# Mutating a minibinder against an NTF2 domain-containing protein

The site on this NTF2 domain-containing protein from Gouania willdenowi poses a mixed chemical problem. Its helices set nonpolar side chains among charged and polar ones, next to a strand with backbone groups available for pairing. A binder has to cover this surface while compensating for the water it strips from the polar groups.

Target sequence: MMEKPSAQVAGRAFVRHYYTVLYKEPENLHSFYGKDSLYIHGGLVSNGRSEIQKRVTELSLRDCNTRIRHMDAHFTLSEGIVVQVMGEQSNNMQPMRRFMQTFFLAPEGTAANKFYIHNNMFTYQDEICFSHNFT

Starting minibinder, 90 residues: MIENAEIDLDPEQTKKLAKYLGLDNEESLSEDAKLGVSKEEENGRIYYGVFYYDKKTGEGALIVIPADDDVSDEELEEAKEKFLKFIDSL

Predicted complex (target, then binder):
């Protein structure tokens, strides 16, 4: 009998692989996503693996070193897992920048332990601007 | 510090893993599939995080597999060897 992994275990495994592929093989990063997945980077939306592959190329992601400072993962609706990552990331020998990236992992098929990214959002923290009034 | 390892599987190991994971296209997996394996620990239990992807189709997924009763602190290379033995036993 297989014991279901916690959201934290699944989240840690996911994060290790995601940022390793980002560093080593960014051209294959789209493989984490499904046909209807959204990749949101700084508010720009890409839909599906082909658009995501093009966006990764347009962002010129190269040799991205990622230092994770904080990670949380929790189960949510439809057996999904929400993963929040905060840390620092360099791109193409640029200085490290603080970022936040949130992933929604969805189960794929009937296997409860098989996951892909349904959606994610990436934002550099130095690009965050709150100009909205909530009155 | 090394957080995961790439694993090359022979065709028989690839077929066994694909079947265990419930993948529909075992030939596509065996041609261009790549596997990353990491060790995760929680409450004295060991899990393998396995990310696979097929460069030809662009399909991939993360699978989390419970390990046997191995609870010791181990280097990633030792975890890789134990994972390969697990695959061979399928």
């Amino acid at each position: 009998m297989m014991e279901k992994p916690s959201a934290q275990v699944a989240g840690r495994a996911f994060v290790r692989h995601y940022y390793t592929v980002l560093y080593k093989e960014p051209e294959n990063l789209h493989s984490f996503y499904g046909k209807d997945s959204l990749y949101i980077h700084g508010g720009l939306v890409s839909n599906g693996r082909s658009e995501i592959q093009k966006r990764v190329t347009e962002l010129s992601l190269r040799d991205c070193n990622t230092r994770i400072r904080h990670m949380d993962a929790h189960f949510t609706l439809s057996e999904g897992i929400v993963v929040q990552v905060m840390g620092e990331q360099s791109n193409n020998m640029q200085p490290m920048r603080r970022f936040m990236q949130t992933f929604f992992l969805a189960p794929e098929g009937t296997a409860a332990n098989k996951f892909y990214i349904h959606n994610n959002m990436f934002t550099y923290q130095d690009e965050i601007c709150f100009s909205h009034n909530f009155t | 510090m090394i957080e995961n390892a790439e694993i090359d599987l022979d065709p028989e190991q690839t077929k066994k893993l694909a079947k265990y994971l419930g993948l529909d296209n075992e030939e596509s997996l065996s041609e261009d599939a790549k596997l990353g394996v990491s060790k995760e620990e929680e409450n004295g239990r060991i899990y393998y995080g396995v990310f696979y992807y097929d460069k030809k189709t662009g399909e991939g997924a993360l699978i989390v597999i419970p390990a046997d009763d191995d609870v010791s602190d181990e280097e990633l290379e030792e975890a890789k060897e134990k994972f390969l033995k697990f695959i061979d036993s399928l």

Nothing here is measured; structures and binding effects alike are computational predictions. Each variant is built on the reference, the best design so far, and compared with it. Mutations are always in the binder.

## Variant 1: Leu62Arg

Leu62, in the binder's third strand, rests against target Ala13 and Phe14 and pairs its backbone with target Phe115. The complex bearing Leu62Arg is predicted to be looser than the reference complex. No reliable pose emerges, but a likely cost is forcing a charge into a nonpolar patch.

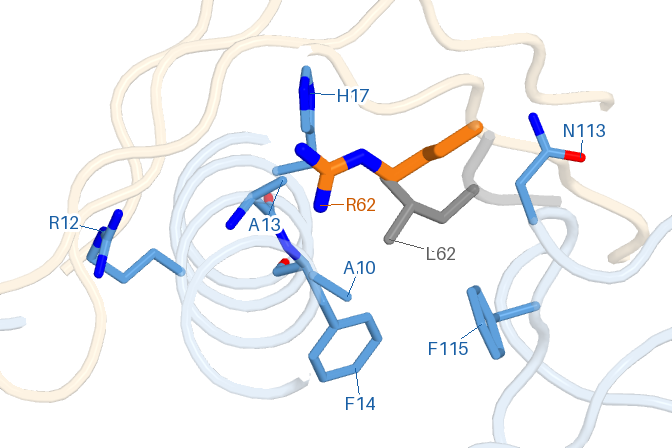
Leu62Arg laid onto the reference pose, with the old side chain gray, the new one orange and target residues, including Ala13, Phe14 and Phe115, blue. The close-ups each come from a single predicted structure, whose polar contacts are dashed; the text counts only contacts that most of the models share.

## Variant 2: Glu3Gln

The binder's loop residue Glu3 lies against target Arg16 and forms a salt bridge with it. The model suggests that Glu3Gln leaves affinity about where it was, so the reference stands. Glutamine only grazes the arginine. The lost bridge may be worth little because binder Glu40 also pairs with that residue.

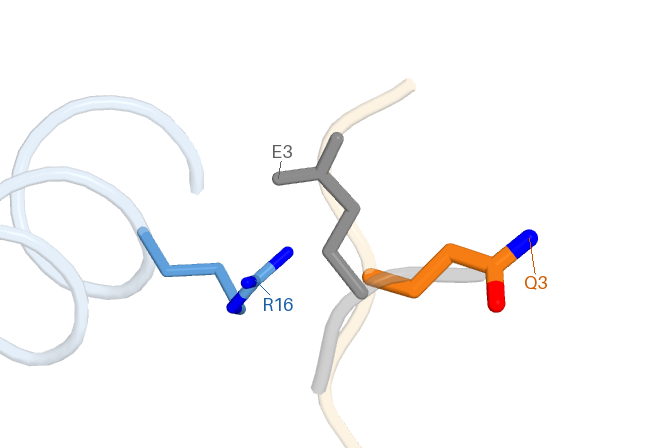
Glu3Gln beside target Arg16.

## Variant 3: Glu42Gln

Glu42, in the first strand, hydrogen-bonds to target Ser6 and touches target Val9. Of the reference and the Glu42Gln variant, neither is predicted to be the better binder, and Glu42 stays. Glutamine keeps both contacts, which suggests that they do not need a charge.

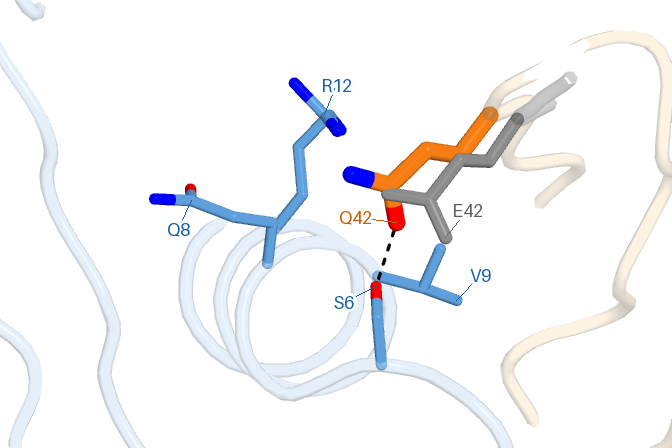
Glu42Gln with target Ser6 and Val9.

## Variant 4: Asn4His, Gly49His and Tyr53Asn

Loop residue Asn4 hydrogen-bonds to target His17 and Thr20. In the second strand, Gly49 makes a backbone hydrogen bond to the same histidine, while Tyr53 bonds to target Glu25 and lies against target Asn28 and Ser31. Assessed together, the mutations give a binder predicted to underperform the reference. Its placement is uncertain. Crowding around target His17 and loss of the tyrosine ring are both plausible causes, and they cannot be separated here.

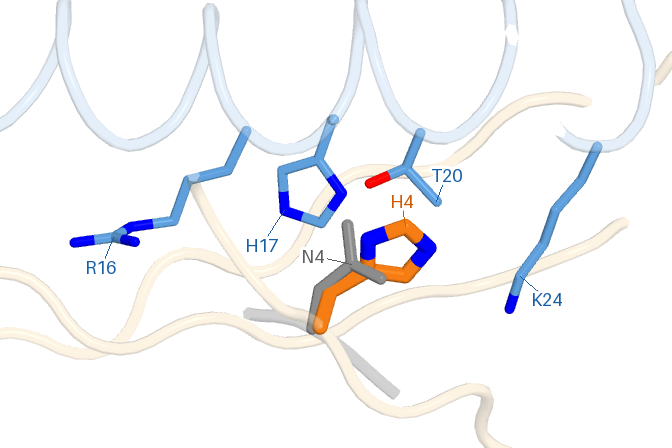
Asn4His laid onto the reference pose, near target Arg16, His17 and Thr20.

## Variant 5: Glu40Lys

Glu40, in the first strand, touches target Ala13 and forms salt bridges with target Arg12 and Arg16. A quick computed pass on Glu40Lys: it seems to hurt binding. The model finds no dependable pose. Reversing the charge beside two arginines probably turns attraction into repulsion.

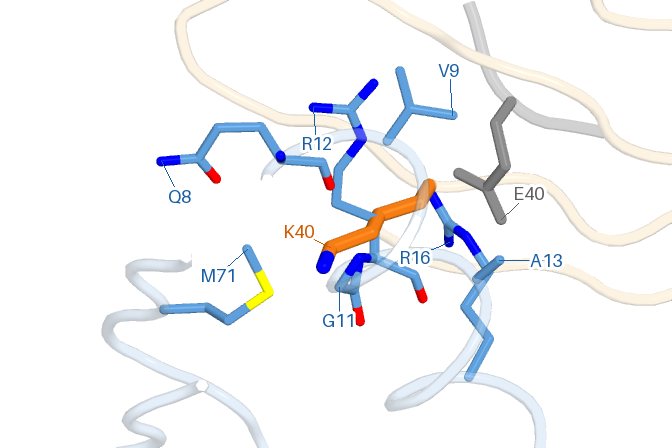
Glu40Lys laid onto the reference pose, near target Arg12, Ala13 and Arg16.

## Variant 6: Asn4Val

Asn4 both touches and hydrogen-bonds to target His17 and Thr20. The complex bearing Asn4Val is predicted to be tighter, and this variant becomes the reference. Valine gives up the hydrogen bonds and nestles against target Arg16, His17 and Thr20. Elsewhere, binder Ser38 gains packing with target His17, binder Tyr53 bonds to target Asn28, and binder Glu59 reaches target Arg49. A compact nonpolar group may cover this helix surface at a lower desolvation cost than an amide.

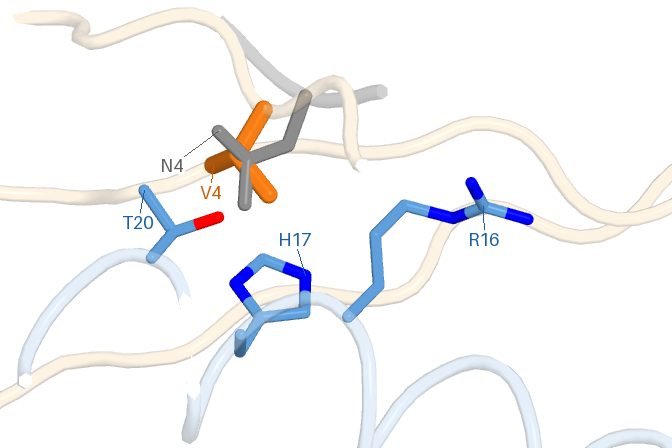
Asn4Val with target Arg16, His17 and Thr20.

## Variant 7: Ser38Phe and Leu62Lys

Ser38, in the first strand, hydrogen-bonds to target His17, and Leu62 now contacts target Ala13, Phe14 and His17. The model suggests that this pair leaves affinity far lower than before, and it offers no trustworthy pose. Lysine may bury a charge, as suspected for arginine, while phenylalanine replaces a small hydrogen-bonding group with a bulky ring. Either or both could be responsible.

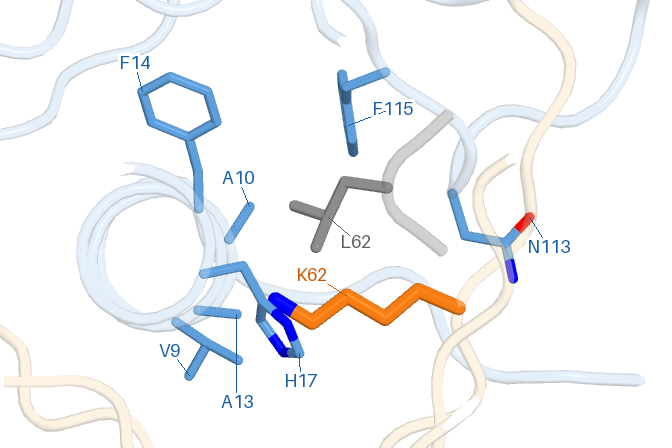
Leu62Lys laid onto the reference pose, near target Ala13, Phe14 and His17.

## Variant 8: Leu62Phe

Leu62 covers target Ala13, Phe14 and His17. Between the reference and Leu62Phe, the prediction favors neither, so leucine stays. The ring keeps those contacts and adds packing with target Phe115, and binder Ile63 reaches target Asn113. However, binder Gly60 loses its backbone bond to target Ser31, so gains and losses may cancel.

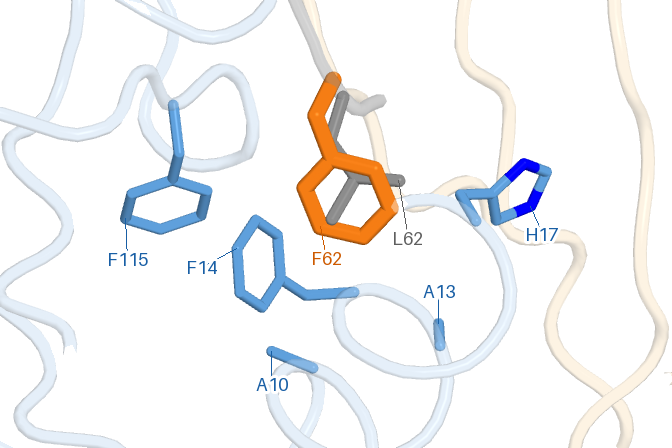
Leu62Phe among target Ala13, Phe14, His17 and Phe115.

## Variant 9: Glu40Trp

In this reference, Glu40 lies against target Arg12 and Ala13 and pairs its charge with target Arg16. On assessment, the Glu40Trp binder is predicted to underperform by a wide margin. It cannot be placed with confidence. Tryptophan, like lysine, removes the carboxylate, and its large ring may also fit poorly between the arginines.

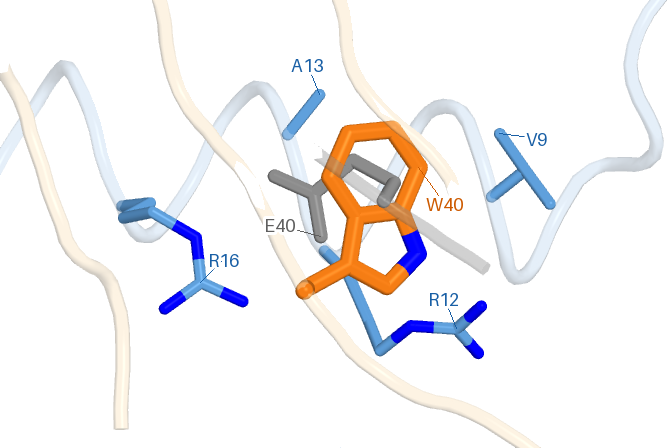
Glu40Trp laid onto the reference pose, near target Arg12, Ala13 and Arg16.

## Variant 10: Gly36Leu

Gly36, in the first strand, only brushes target His17. A quick pass on Gly36Leu: it seems to help predicted binding, and it is carried forward. Leucine makes only glancing contact with target His17 and Val21, and binder Tyr53 loses its bond to target Asn28. The contacts do not explain the gain; replacing a flexible glycine may steady the strand.

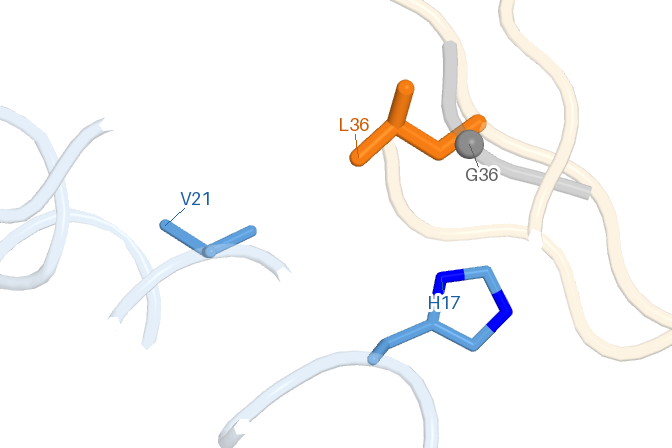
Gly36Leu near target His17 and Val21.

## Variant 11: Val37Ala, Gly49Ala and Leu62Phe

Val37 grazes target His17, Gly49 makes a backbone bond to it, and Leu62 touches it along with target Ala13 and Phe14. The complex bearing all three mutations is expected to be tighter, and it becomes the reference.

The alanines keep the earlier contacts, and Phe62 again adds packing with target Phe115. Binder Glu59 gains a salt bridge to target Arg49 and binder Ile63 meets target Asn113, while binder Glu40, Tyr53 and Ala61 each lose some packing. Leu62Phe alone looks neutral in an earlier background, so the gain may depend on the alanines or on the combination.

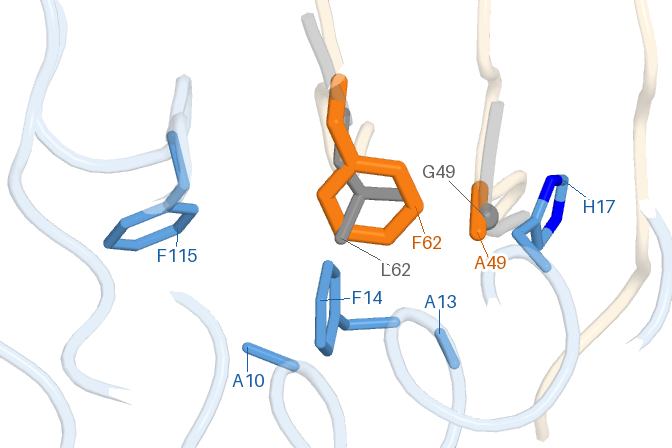
Leu62Phe and Gly49Ala with target Ala13, Phe14, His17 and Phe115.

## Variant 12: Val4His

Val4 sits against target Arg16, His17 and Thr20. The model suggests that Val4His leaves affinity much lower than before. Histidine keeps these neighbors and even adds a hydrogen bond to target His17, while binder Ile63 loses touch with target Asn113. These changes hardly explain so large a drop. As with asparagine, a polar group here may cost more to desolvate than its bonding repays.

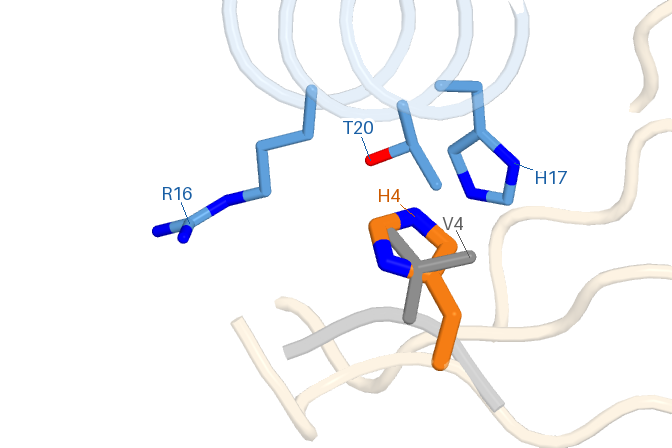
Val4His with target Arg16, His17 and Thr20.

## Variant 13: Glu3Pro, Ala49Ser and Val64Ile

Binder Glu3 forms a salt bridge with target Arg16, and Ala49 makes a backbone bond to target His17. Val64, in the third strand, touches target Pro5 and Ala10 and pairs with the backbone of target Asn113. Of the reference and this variant, the predicted better binder is the reference, by far.

Proline loses the bridge, serine adds a bond to target His17, and isoleucine keeps valine's contacts. Binder Ser38 switches its hydrogen bond from target His17 to Arg16, and binder Ile63 leaves target Asn113. Since Glu3Gln loses the bridge without apparent cost, backbone restriction, competition for the histidine or crowding seem likelier causes.

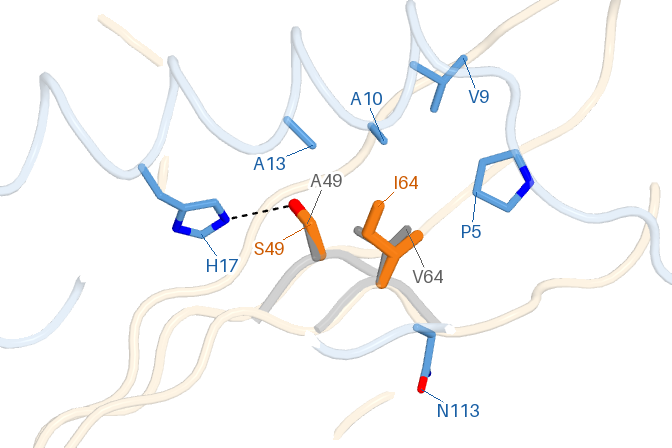
Val64Ile and Ala49Ser with target Pro5, Ala10, His17 and Asn113.

## Variant 14: Leu35Val and Ala61Ile

Leu35, in the first strand, has no persistent target contact, and Ala61, in the third, just reaches target Lys114. Assessed as a pair, the mutations give a binder predicted to outperform the reference, and both are kept. Ile61 lies against the lysine, Val35 remains off the interface, and binder Glu59 loses its bridge to target Arg49. Covering the lysine's hydrocarbon stem may help, as may the strand preference of both β-branched residues, but neither mutation is tested alone.

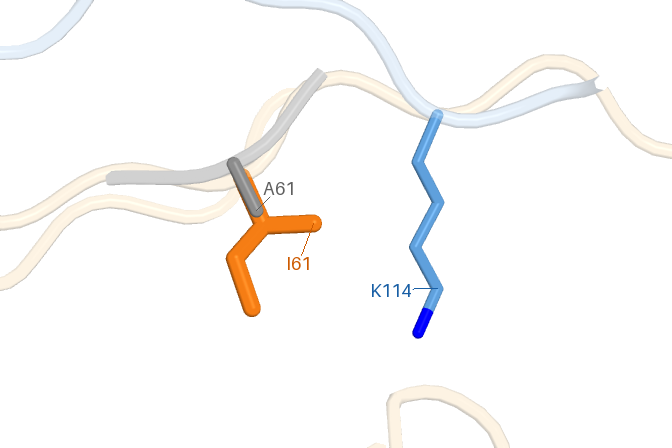
Ala61Ile beside target Lys114.

## Variant 15: Asp54Asn

Asp54, in the second strand, makes no lasting contact with the target. A quick computed pass on Asp54Asn: it seems binding-neutral, and the reference is unchanged. Asparagine also stays clear of the target, which probably explains the indifference.

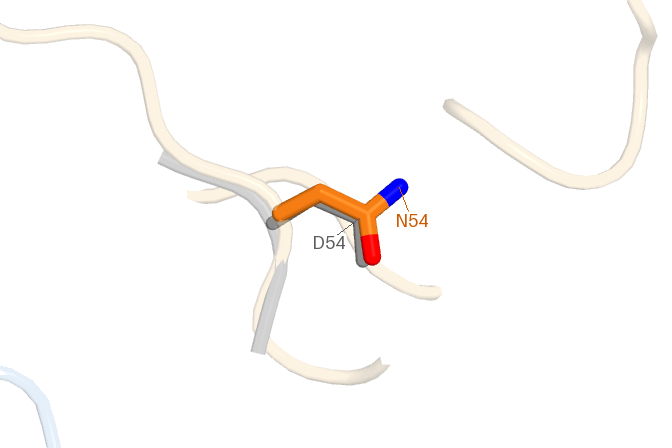
Asp54Asn, with no target residue close enough to be drawn.

## Variant 16: Ala37Gly

Ala37 has only marginal contact with target His17. The complex bearing Ala37Gly is modelled as looser than the reference complex. Glycine has the same faint contact, so the interface offers no explanation. Extra flexibility in the first strand is a possible cost, consistent with Gly36Leu next door.

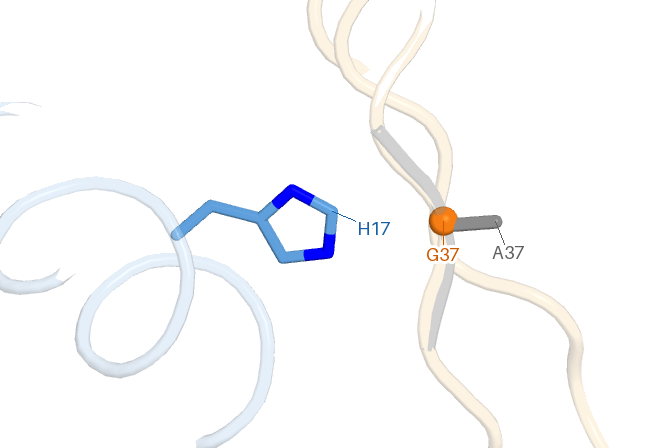
Ala37Gly near target His17.

## Variant 17: Leu21Gln and Tyr47Asn

Leu21, in the binder's first helix, makes a backbone hydrogen bond to target Lys114. Tyr47, in the second strand, covers target Pro5 and Val9. The model suggests that the pair leaves affinity far lower than before. Gln21 keeps the backbone bond, but Asn47 loses target Pro5, and several contacts shift elsewhere. Removing the ring may uncover a nonpolar patch, and glutamine may disturb the binder's own packing; their shares are unknown.

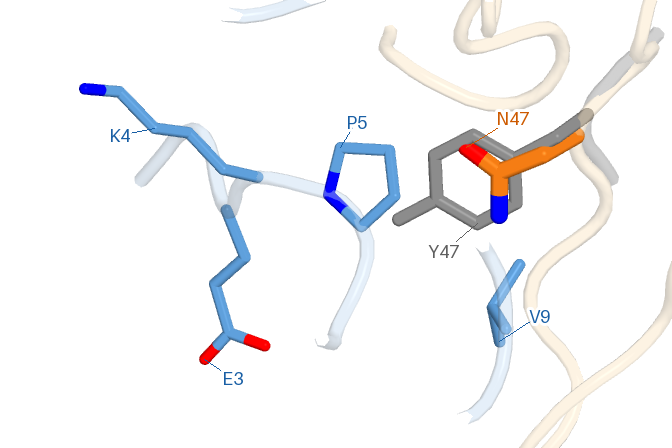
Tyr47Asn with target Pro5 and Val9.

## Variant 18: Leu36Pro

Leu36 lightly touches target His17 and Val21. Of the reference and Leu36Pro, the reference is predicted to be much the better binder. Proline brushes only the histidine and, among other shifts, nearby binder Lys34 loses its packing and salt bridge with target Glu25. Proline lacks an amide hydrogen and constrains the backbone, so it probably distorts the strand.

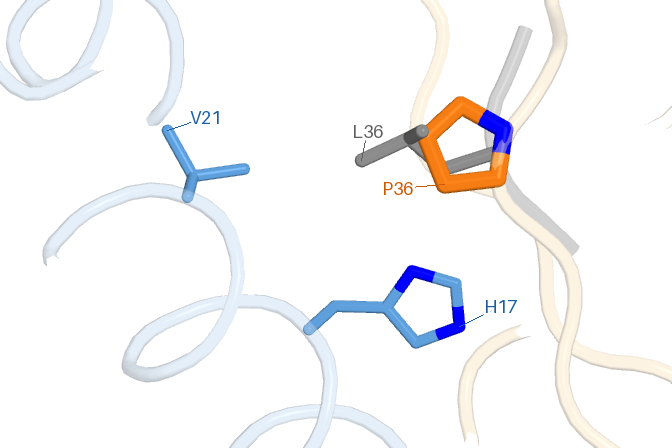
Leu36Pro near target His17 and Val21.

## The resulting design

The best design is variant 14, which carries Asn4Val, Leu35Val, Gly36Leu, Val37Ala, Gly49Ala, Ala61Ile and Leu62Phe. It is predicted to bind far better than the start, and its interface is modelled with confidence.

Final sequence: MIEVAEIDLDPEQTKKLAKYLGLDNEESLSEDAKVLASKEEENGRIYYAVFYYDKKTGEGIFIVIPADDDVSDEELEEAKEKFLKFIDSL

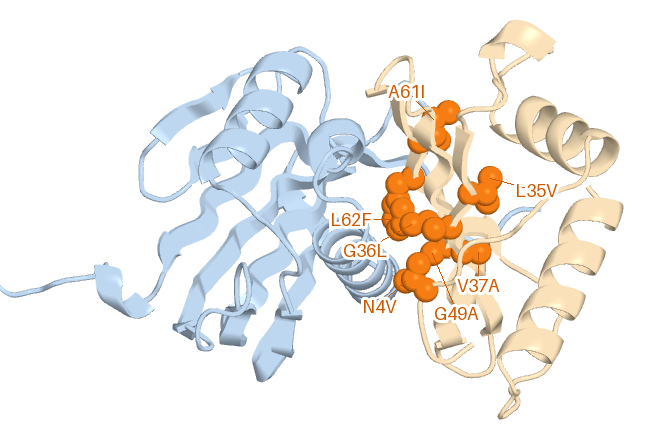
The final complex, with the target pale blue, the binder pale orange and side chains that differ from the start as orange spheres.

## What this target wants from a binder

The predictions favor a nonpolar third strand whose backbone pairs with target Asn113 and Phe115. Binder position 62 suits leucine or phenylalanine over target Ala13 and Phe14, and isoleucine at 61, introduced together with valine at 35, covers target Lys114. Binder Tyr47, Phe51 and Tyr53 supply aromatic packing, although none is tested alone.

Along the target helix bearing His17, the predictions favor a compact nonpolar valine at binder position 4 and a glutamate at 40, facing target Arg12 and Arg16. The best design keeps small residues at 38 and 49. Leucine at 36 and alanine at 37 are each preferred to glycine, possibly because they support the strand. The charges at binder positions 3, 42 and 54 appear individually dispensable.

The predictions disfavor a positive charge at 62, lysine or tryptophan at 40, histidine at 4 and proline at 36. They also caution against chasing hydrogen bonds to target His17, since both variants seen to gain a side-chain bond to it at a mutated position are predicted to bind far more weakly.